A phenylalanine on one of the target's helices, with an isoleucine and a lysine close by, gave this site a hydrophobic patch with a charged edge. The target was a response regulator from Mucilaginibacter, possibly a single domain of it, and the binder was a 117-residue nanobody. All structures and binding effects described here came from computation, not measurement.

Target sequence: MKRILLISTDATVQELLCANSSLLNAEVEVNECTQDLLQKIKQHKPDVLVIDFILNDENGGGLCHQVKSDPQLRDLPIVLLSEYTTIDRIATKFGCDAIVNKPTDVQHLAAAIINLLQPHHAH

Starting nanobody: QVQLQESGGGLVQAGGSLRLSCKASGITSSILLTTWYRQAPGKERELVALIFDDGSTITVDSVKGRFTISRDNVQNTVYLEMNNLKPEDTAVYYCNAWDLARTANYWGQGTQVTVSS

Here is the predicted structure of the unmutated complex.
């Protein structure tokens, strides 16, 4: 069973992923706090990270860059969630593997996650 | 490193205007984005507006049309122009800079904005 770590305070996205965890064949863990995030990721070893760009005390693009800069985590697939298409232009600077724009539905979000969980993207 | 100094806060009547400034000093060449946050008493900090190194901007819906973020690259200063202020805009406003090369956030100490009815 795959493990999804969601970093978001957006209740709609949390509900969308948690209510559809069986469709994803995945266990969903929600985290709203970014303190010690790299240490938490290394300990929990998720298969995919889903990060909201808007967080209370940090931007999710910066967190994505931080994760990808860590040699132990650089291959961890990351979906960046944003309600601002402006982010799409600079996604490569953050290093995320996919962007899903909000508002979204289960089809689009699941497709992005499932694509990254395929064996050739999981490494 | 980068140091940020906010200024321009104060007391204003509802409907009034303020312009906040966030002056950056130090090595600023790798700052990718600068963000204004605000925190009202007893509430979580929330994003208000941001500006990228290429000049593109994002403003959240709750202040869209009233607040404008801009930058003066000569002065290394990011502005938040706040118009038609409301009591719910009362908060400490913080400036944040994200430095790509250092993979780090830098924060100012904040400036108080108080909107009286």
């Amino acid at each position: 069973m795959k493990r999804i770590l969601l970093i978001s305070t957006d209740a709609t996205v949390q509900e969308l992923l948690c209510a559809n965890s069986s469709l994803l064949n995945a266990e969903v863990e929600v985290n709203e706090c970014t303190q010690d995030l790299l240490q938490k990721i290394k300990q929990h070893k998720p298969d995919v990270l889903v990060i909201d760009f808007i967080l209370n005390d940090e931007n999710g693009g910066g967190l994505c860059h931080q994760v990808k800069s860590d040699p132990q985590l650089r291959d961890l697939p990351i979906v960046l969630l944003s309600e601002y298409t402006t982010i799409d232009r600079i996604a490569t600077k953050f290093g995320c593997d996919a962007i899903v724009n909000k508002p979204t539905d289960v089809q689009h979000l699941a497709a992005a996650i499932i694509n990254l969980l395929q064996p050739h993207h999981a490494h | 490193q980068v140091q940020l100094q906010e200024s321009g806060g104060g007391l204003v009547q509802a409907g009034g205007s303020l312009r906040l400034s966030c002056k950056a000093s130090g090595i600023t060449s790798s700052i990718l984005l600068t963000t204004w946050y605000r925190q009202a008493p007893g509430k979580e900090r929330e994003l208000v507006a941001l500006i990228f190194d290429d000049g593109s901007t994002i403003t959240v819906d709750s202040v869209k049309g009233r607040f404008t973020i801009s930058r003066d690259n000569v002065q290394n200063t990011v502005y938040l122009e706040m118009n038609n202020l409301k009591p719910e805009d009362t908060a400490v406003y913080y400036c944040n800079a994200w430095d790509l090369a250092r993979t780090a956030n830098y924060w100012g100490q904040g400036t108080q904005v108080t909107v009286s009815s």

Residues are numbered sequentially along each chain, not by an antibody scheme. In the starting model, the binder's CDR1 lay against target Lys93 and Phe94. CDR2 covered target Phe53 and the stretch from Tyr84 to Ile90, while CDR3 met the helix bearing Gly62, His65 and Gln66. Each variant was made by editing the running best binder.

## Variant 1: positions 50 and 100

Relative to the running best, still the starting design, Leu50→Asn + Leu100→Phe was predicted to weaken the interaction. Leu50 in CDR2 had rested against target Phe53, and Leu100 in CDR3 against target His65. The variant could not be placed reliably on the target. Either the polar amide or the bulkier ring may have been responsible, and neither was kept.

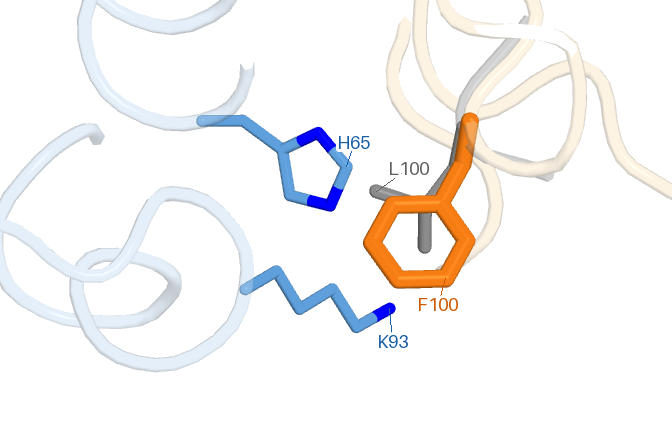
Leu100→Phe near target His65 and Lys93, with the old side chain in gray, the new one in orange and target residues in blue. The close-ups each come from a single predicted structure, whose polar contacts are dashed; the description keeps to bonds found in a majority of the models.

## Variant 2: positions 32 and 98

After Leu32→Phe + Trp98→Phe, the binder showed a predicted gain in affinity. In CDR1, Phe32 kept the leucine's contacts with target Lys93 and Phe94 and also reached Ile90. In CDR3, Phe98 stayed against target Gly62 and added His65. A phenyl ring seemed to suit both surfaces, though the credit could not be divided. Both edits were carried forward.

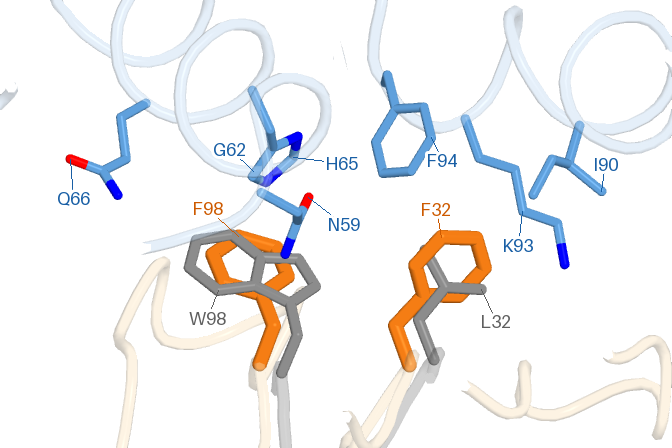
Leu32→Phe and Trp98→Phe, with target Gly62, His65, Ile90, Lys93 and Phe94.

## Variant 3: position 100

When Leu100→Gln was introduced, the computed verdict for binding was severe impairment. The leucine had lain against target His65, whereas glutamine left no dependable model of the complex. Glutamine is of comparable size but polar, suggesting that this contact relied on a nonpolar surface. Leu100 stayed.

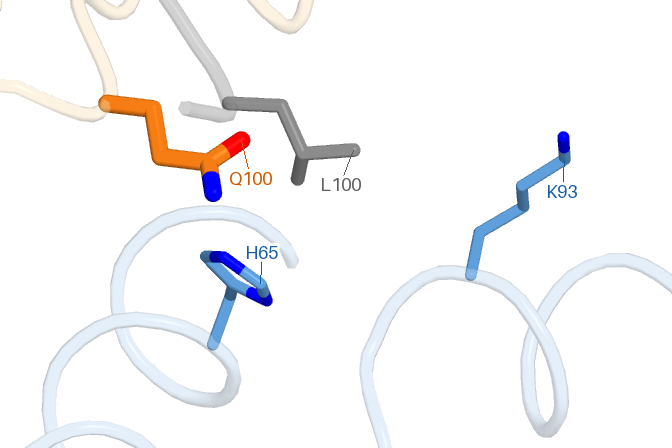
Leu100→Gln beside target His65 and Lys93.

## Variant 4: position 54

Relative to the running best, Asp54→Glu made the modelled interaction neither appreciably stronger nor weaker. This CDR2 aspartate had paired with target Arg89 at the start, but in the running best it only grazed target Ile90, as did the glutamate. Lengthening the side chain while keeping its charge apparently mattered little, and Asp54 was retained.

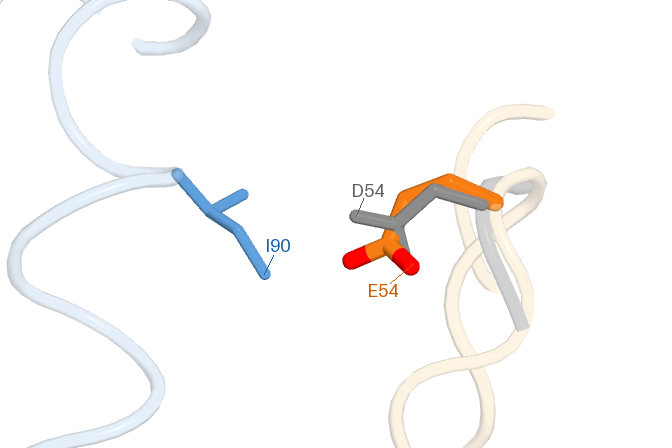
Asp54→Glu next to target Ile90.

## Variant 5: position 100

After Leu100→His, the binder showed a large loss in predicted affinity. The leucine's contact with target His65 gave way to an uncertain binding arrangement, with no evidence of useful stacking between the histidines. Together with the glutamine result, this pointed to a preference for an aliphatic side chain, and the edit was dropped.

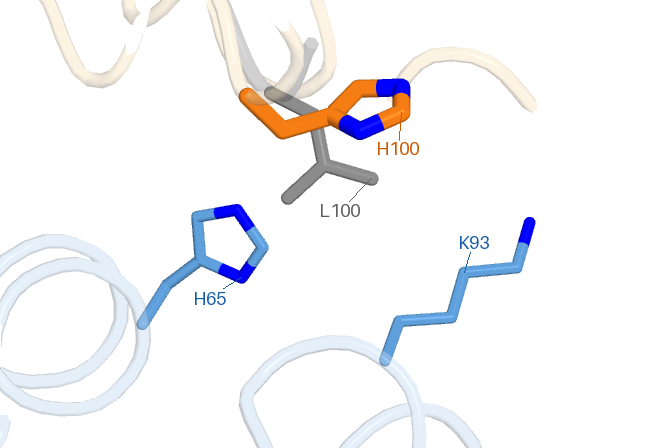
Leu100→His, laid onto the earlier design's pose, with target His65 and Lys93.

## Variant 6: positions 32 and 53

With Phe32→Gly + Asp53→Ala, the forecast for binding was major impairment. Phe32 had covered target Ile90, Lys93 and Phe94, while Asp53 in CDR2 only brushed Lys93. No convincing complex emerged. Removing the ring probably cost more than removing the marginal acid, but the pair did not establish that. Both edits were discarded.

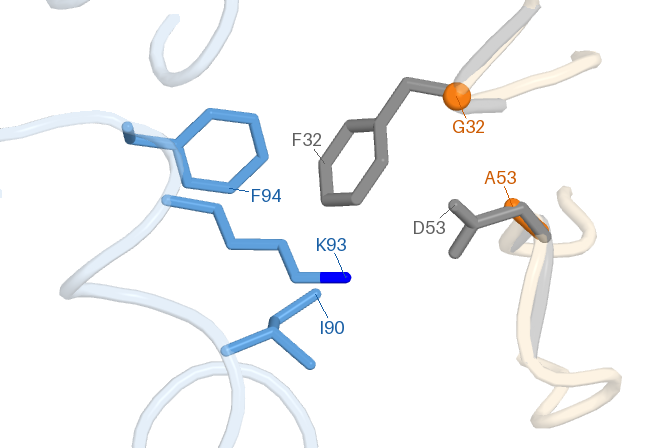
Phe32→Gly and Asp53→Ala, laid onto the earlier design's pose, with target Ile90, Lys93 and Phe94.

## Variant 7: position 56

Compared with the running best, Ser56→Ile was expected to weaken the interaction. The CDR2 serine had hydrogen-bonded to target Arg89, which an isoleucine side chain cannot do. The variant's position on the target was unresolved, so the lost hydroxyl and the added bulk both remained plausible causes. Ser56 stayed.

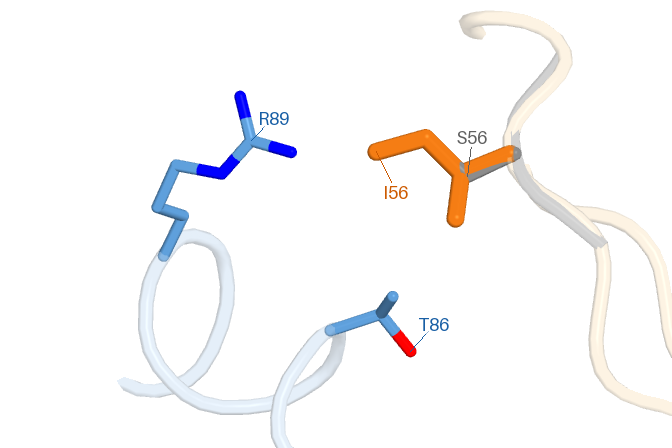
Ser56→Ile near target Thr86 and Arg89.

## Variant 8: positions 57 and 103

After Thr57→Ile + Thr103→Ser, the binder showed a large computed gain in affinity. Position 57 in CDR2 only skimmed target Thr86 before and after. In CDR3, Thr103 had rested against target His65 and Gln66, whereas Ser103 formed a hydrogen bond to His65 and a backbone hydrogen bond with Gln66. Binder Phe98 also reached Gln66, and framework Tyr37 met target Glu58.

Losing the threonine's methyl group may have let CDR3 settle closer, although neither edit was tested alone. Both entered the running best.

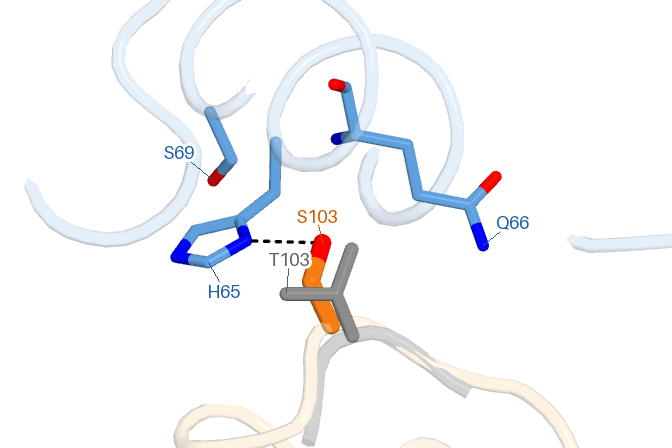
Thr103→Ser with target His65, Gln66 and Ser69.

## Variant 9: position 33

When Leu33→Met was introduced, the predicted verdict was improvement. This CDR1 position kept its contact with target Phe94 and extended to target Asn59, although binder Phe52 lost touch with Phe94. Methionine's longer, flexible chain probably spanned the gap between helix and loop better than a branched leucine. Met33 was carried forward.

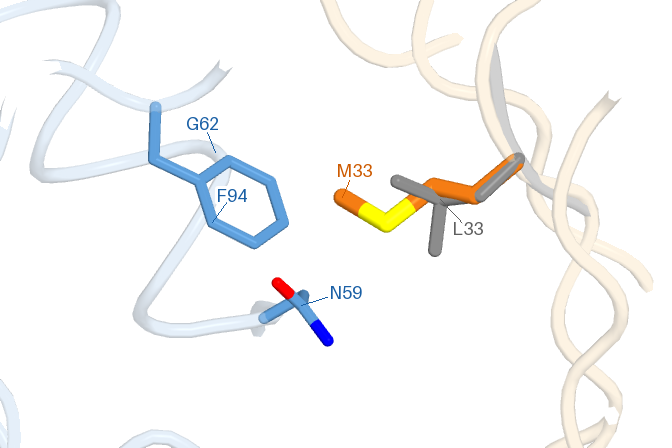
Leu33→Met among target Asn59, Gly62 and Phe94.

## Variant 10: position 52

Relative to the running best, Phe52→Leu made the modelled interaction much weaker. The CDR2 ring had contacted target Ile87 and Ile90, but leucine reached only Ile90. Binder Ile58 also lost target Phe53, and binder Phe98 lost target Gln66. The smaller side chain apparently underfilled this hydrophobic patch and loosened the wider fit, so Phe52 remained.

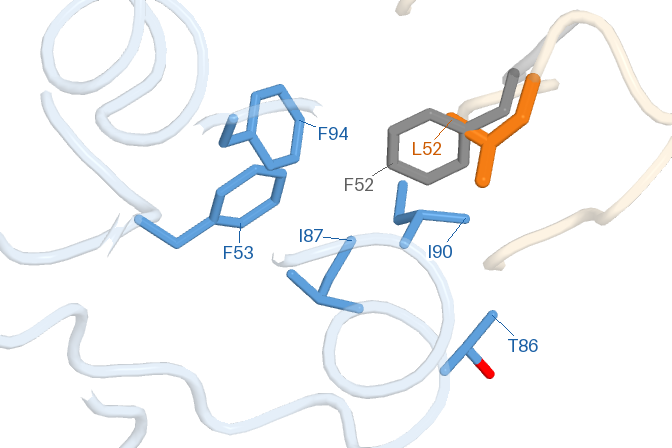
Phe52→Leu with target Phe53, Ile87, Ile90 and Phe94.

## Variant 11: positions 32 and 103

After Phe32→Tyr + Ser103→Leu, predicted affinity fell sharply, and the binder had no trustworthy placement. Tyrosine added a hydroxyl to the ring that had faced target Ile90, Lys93 and Phe94. Leucine replaced a small residue hydrogen-bonded to target His65 and Gln66 with a larger nonpolar one. Either could have disturbed the fit, and neither was adopted.

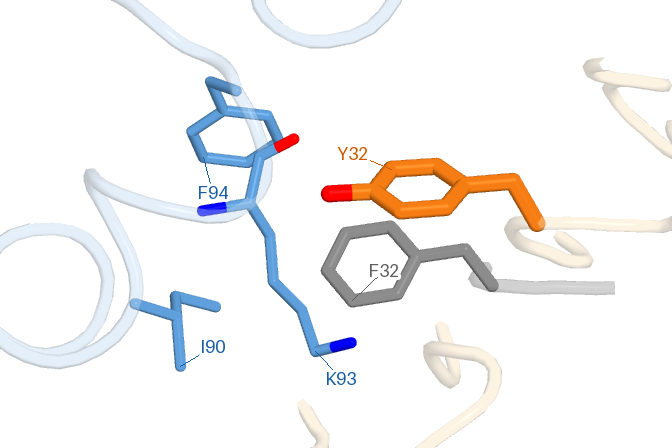
Phe32→Tyr against target Ile90, Lys93 and Phe94.

## Variant 12: position 32

With Phe32→Trp, the computed verdict was severe impairment. Tryptophan held on to target Lys93 and Phe94 but lost Ile90. Binder Phe52 regained Phe94, yet framework Leu47 left target Ile54, Ser56 lost its hydrogen bond to target Arg89, and Ser103 lost its backbone bond with target Gln66. Such scattered losses suggested that the larger ring shifted the whole binder. Phe32 stayed.

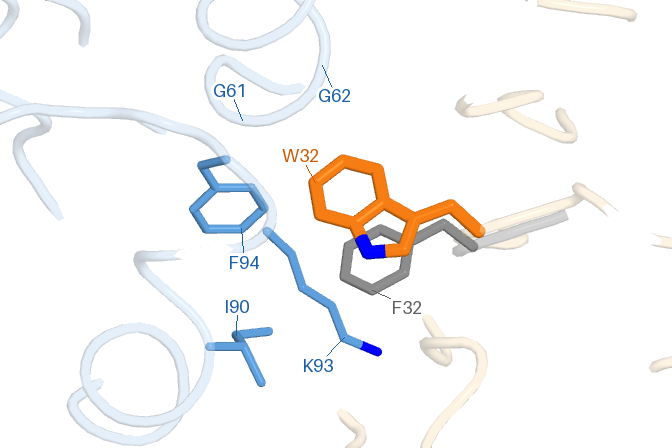
Phe32→Trp with target Gly62, Ile90, Lys93 and Phe94.

## Variant 13: positions 50 and 58

Against the running best, Leu50→Lys + Ile58→Tyr was predicted to make the interaction far weaker. Both CDR2 residues had touched target Phe53, and Ile58 had also nestled against target Tyr84, Thr86 and Ile87. The variant yielded no reliable complex. A charge beside the aromatic ring, crowding by tyrosine, or both could explain this, and the pair was set aside.

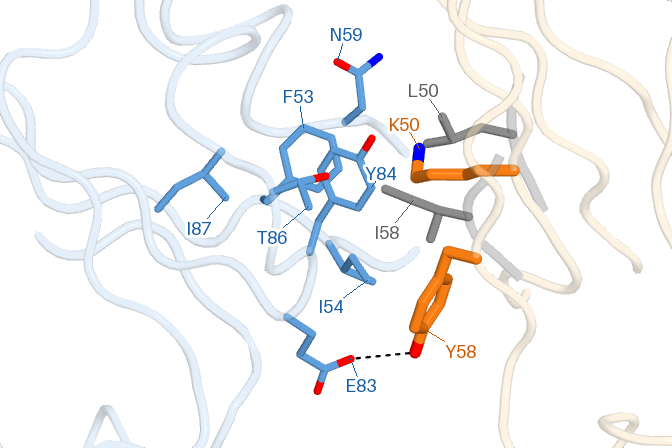
Leu50→Lys and Ile58→Tyr with target Phe53, Tyr84, Thr86 and Ile87.

## Variant 14: positions 59 and 103

After Thr59→Val + Ser103→Tyr, the binder showed a large loss in expected affinity, and its orientation became uncertain. Thr59 in CDR2 had made only glancing contact with target Tyr84, while Ser103 had hydrogen-bonded to target His65 and Gln66. Bulk at 103 was the likelier cause, as in variant 11, though both cases included another edit. Neither change was kept.

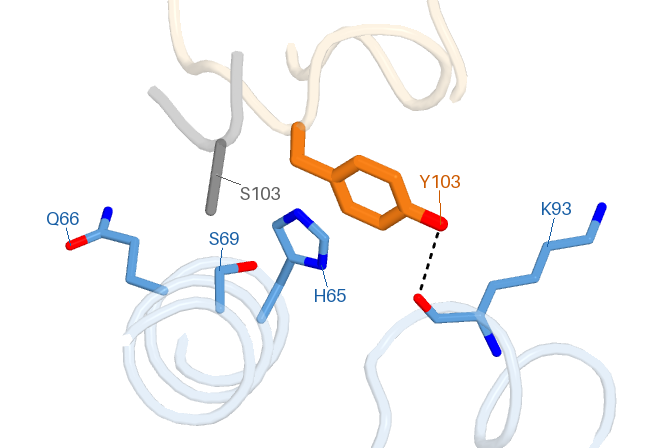
Ser103→Tyr near target His65, Gln66 and Ser69.

## Variant 15: position 32

When Phe32→Thr was introduced, the modelled verdict was impairment. Threonine gave up target Ile90 and Lys93 and scarcely reached Phe94. Binder Asp53 formed a salt bridge with Lys93 and Phe52 met target Phe53, while Ile58 lost target Ile87. The new contacts apparently could not make up for the ring's coverage, so Phe32 was retained.

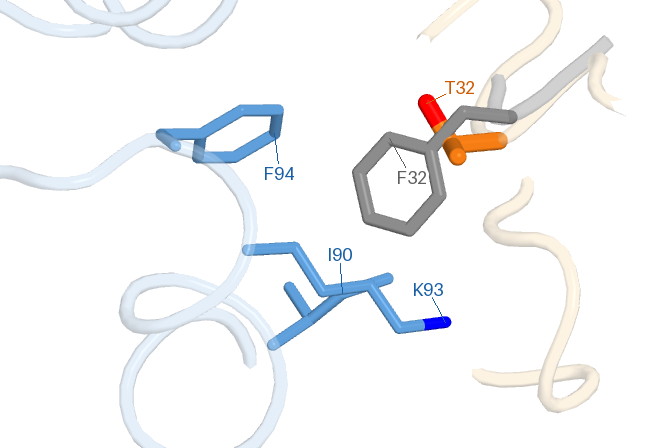
Phe32→Thr facing target Ile90, Lys93 and Phe94.

## Variant 16: position 33

Relative to the running best, Met33→Arg was predicted to weaken the interaction greatly. Methionine had bridged target Asn59 and Phe94, whereas arginine gave no well-defined complex. Both chains are long and flexible, but a bulky charged tip was probably hard to accommodate beside the phenylalanine. Met33 stayed.

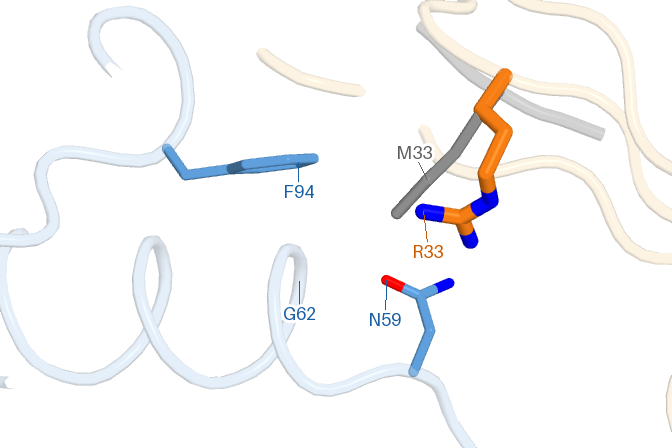
Met33→Arg among target Asn59, Gly62 and Phe94.

## Variant 17: positions 33 and 98

After Met33→Leu + Phe98→Trp, both returns to starting residues, the binder showed a large computed loss in affinity. Leu33 lost target Phe94 and only brushed Asn59, while Trp98 kept target Gly62 and His65 but lost Gln66. Binder Tyr37 lost its hydrogen bond to the Asn59 backbone, and Ile58 left target Phe53. The drop exceeded the earlier gain from Met33 alone, hinting that position 98 also mattered. Neither reversion was kept.

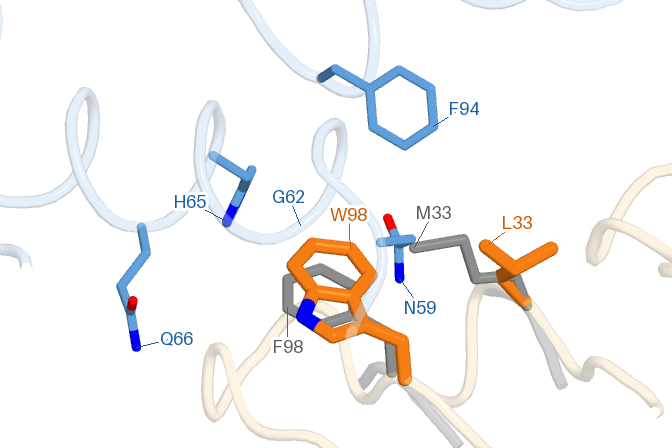
Met33→Leu and Phe98→Trp with target Asn59, Gly62, His65, Gln66 and Phe94.

## The resulting design

The overall best was variant 9, carrying Leu32→Phe + Leu33→Met + Thr57→Ile + Trp98→Phe + Thr103→Ser. It was predicted to bind far better than the starting nanobody, with a confidently modelled interface.

Final sequence: QVQLQESGGGLVQAGGSLRLSCKASGITSSIFMTTWYRQAPGKERELVALIFDDGSIITVDSVKGRFTISRDNVQNTVYLEMNNLKPEDTAVYYCNAFDLARSANYWGQGTQVTVSS

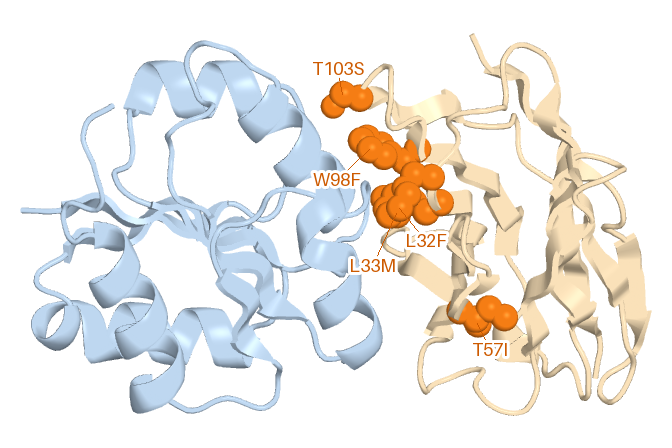
The whole final complex, with the target in pale blue, the binder in pale orange and the side chains that differ from the start as orange spheres.

The predictions favored closely sized hydrophobic side chains at the core. Target Ile90, Lys93 and Phe94 were best served by phenylalanine at binder position 32, with methionine at 33 spanning Phe94 and Asn59. Binder Phe52 covered target Ile87 and Ile90, while Leu50 and Ile58 shared target Phe53. Along the His65 helix, the favored combination was binder Phe98, an aliphatic Leu100 and a small, hydrogen-bonding Ser103, though the evidence at 50, 58, 98 and 103 came from paired edits.

Polar contacts completed the interface: binder Asp54 and Ser56 with target Arg89, Asn105 with Glu58, and Tyr37 with the Asn59 backbone. Position 54 tolerated either acid. The predictions argued against tryptophan or small residues at 32, arginine at 33, leucine at 52, isoleucine at 56, polar residues at 100 and, less directly, bulk at 103.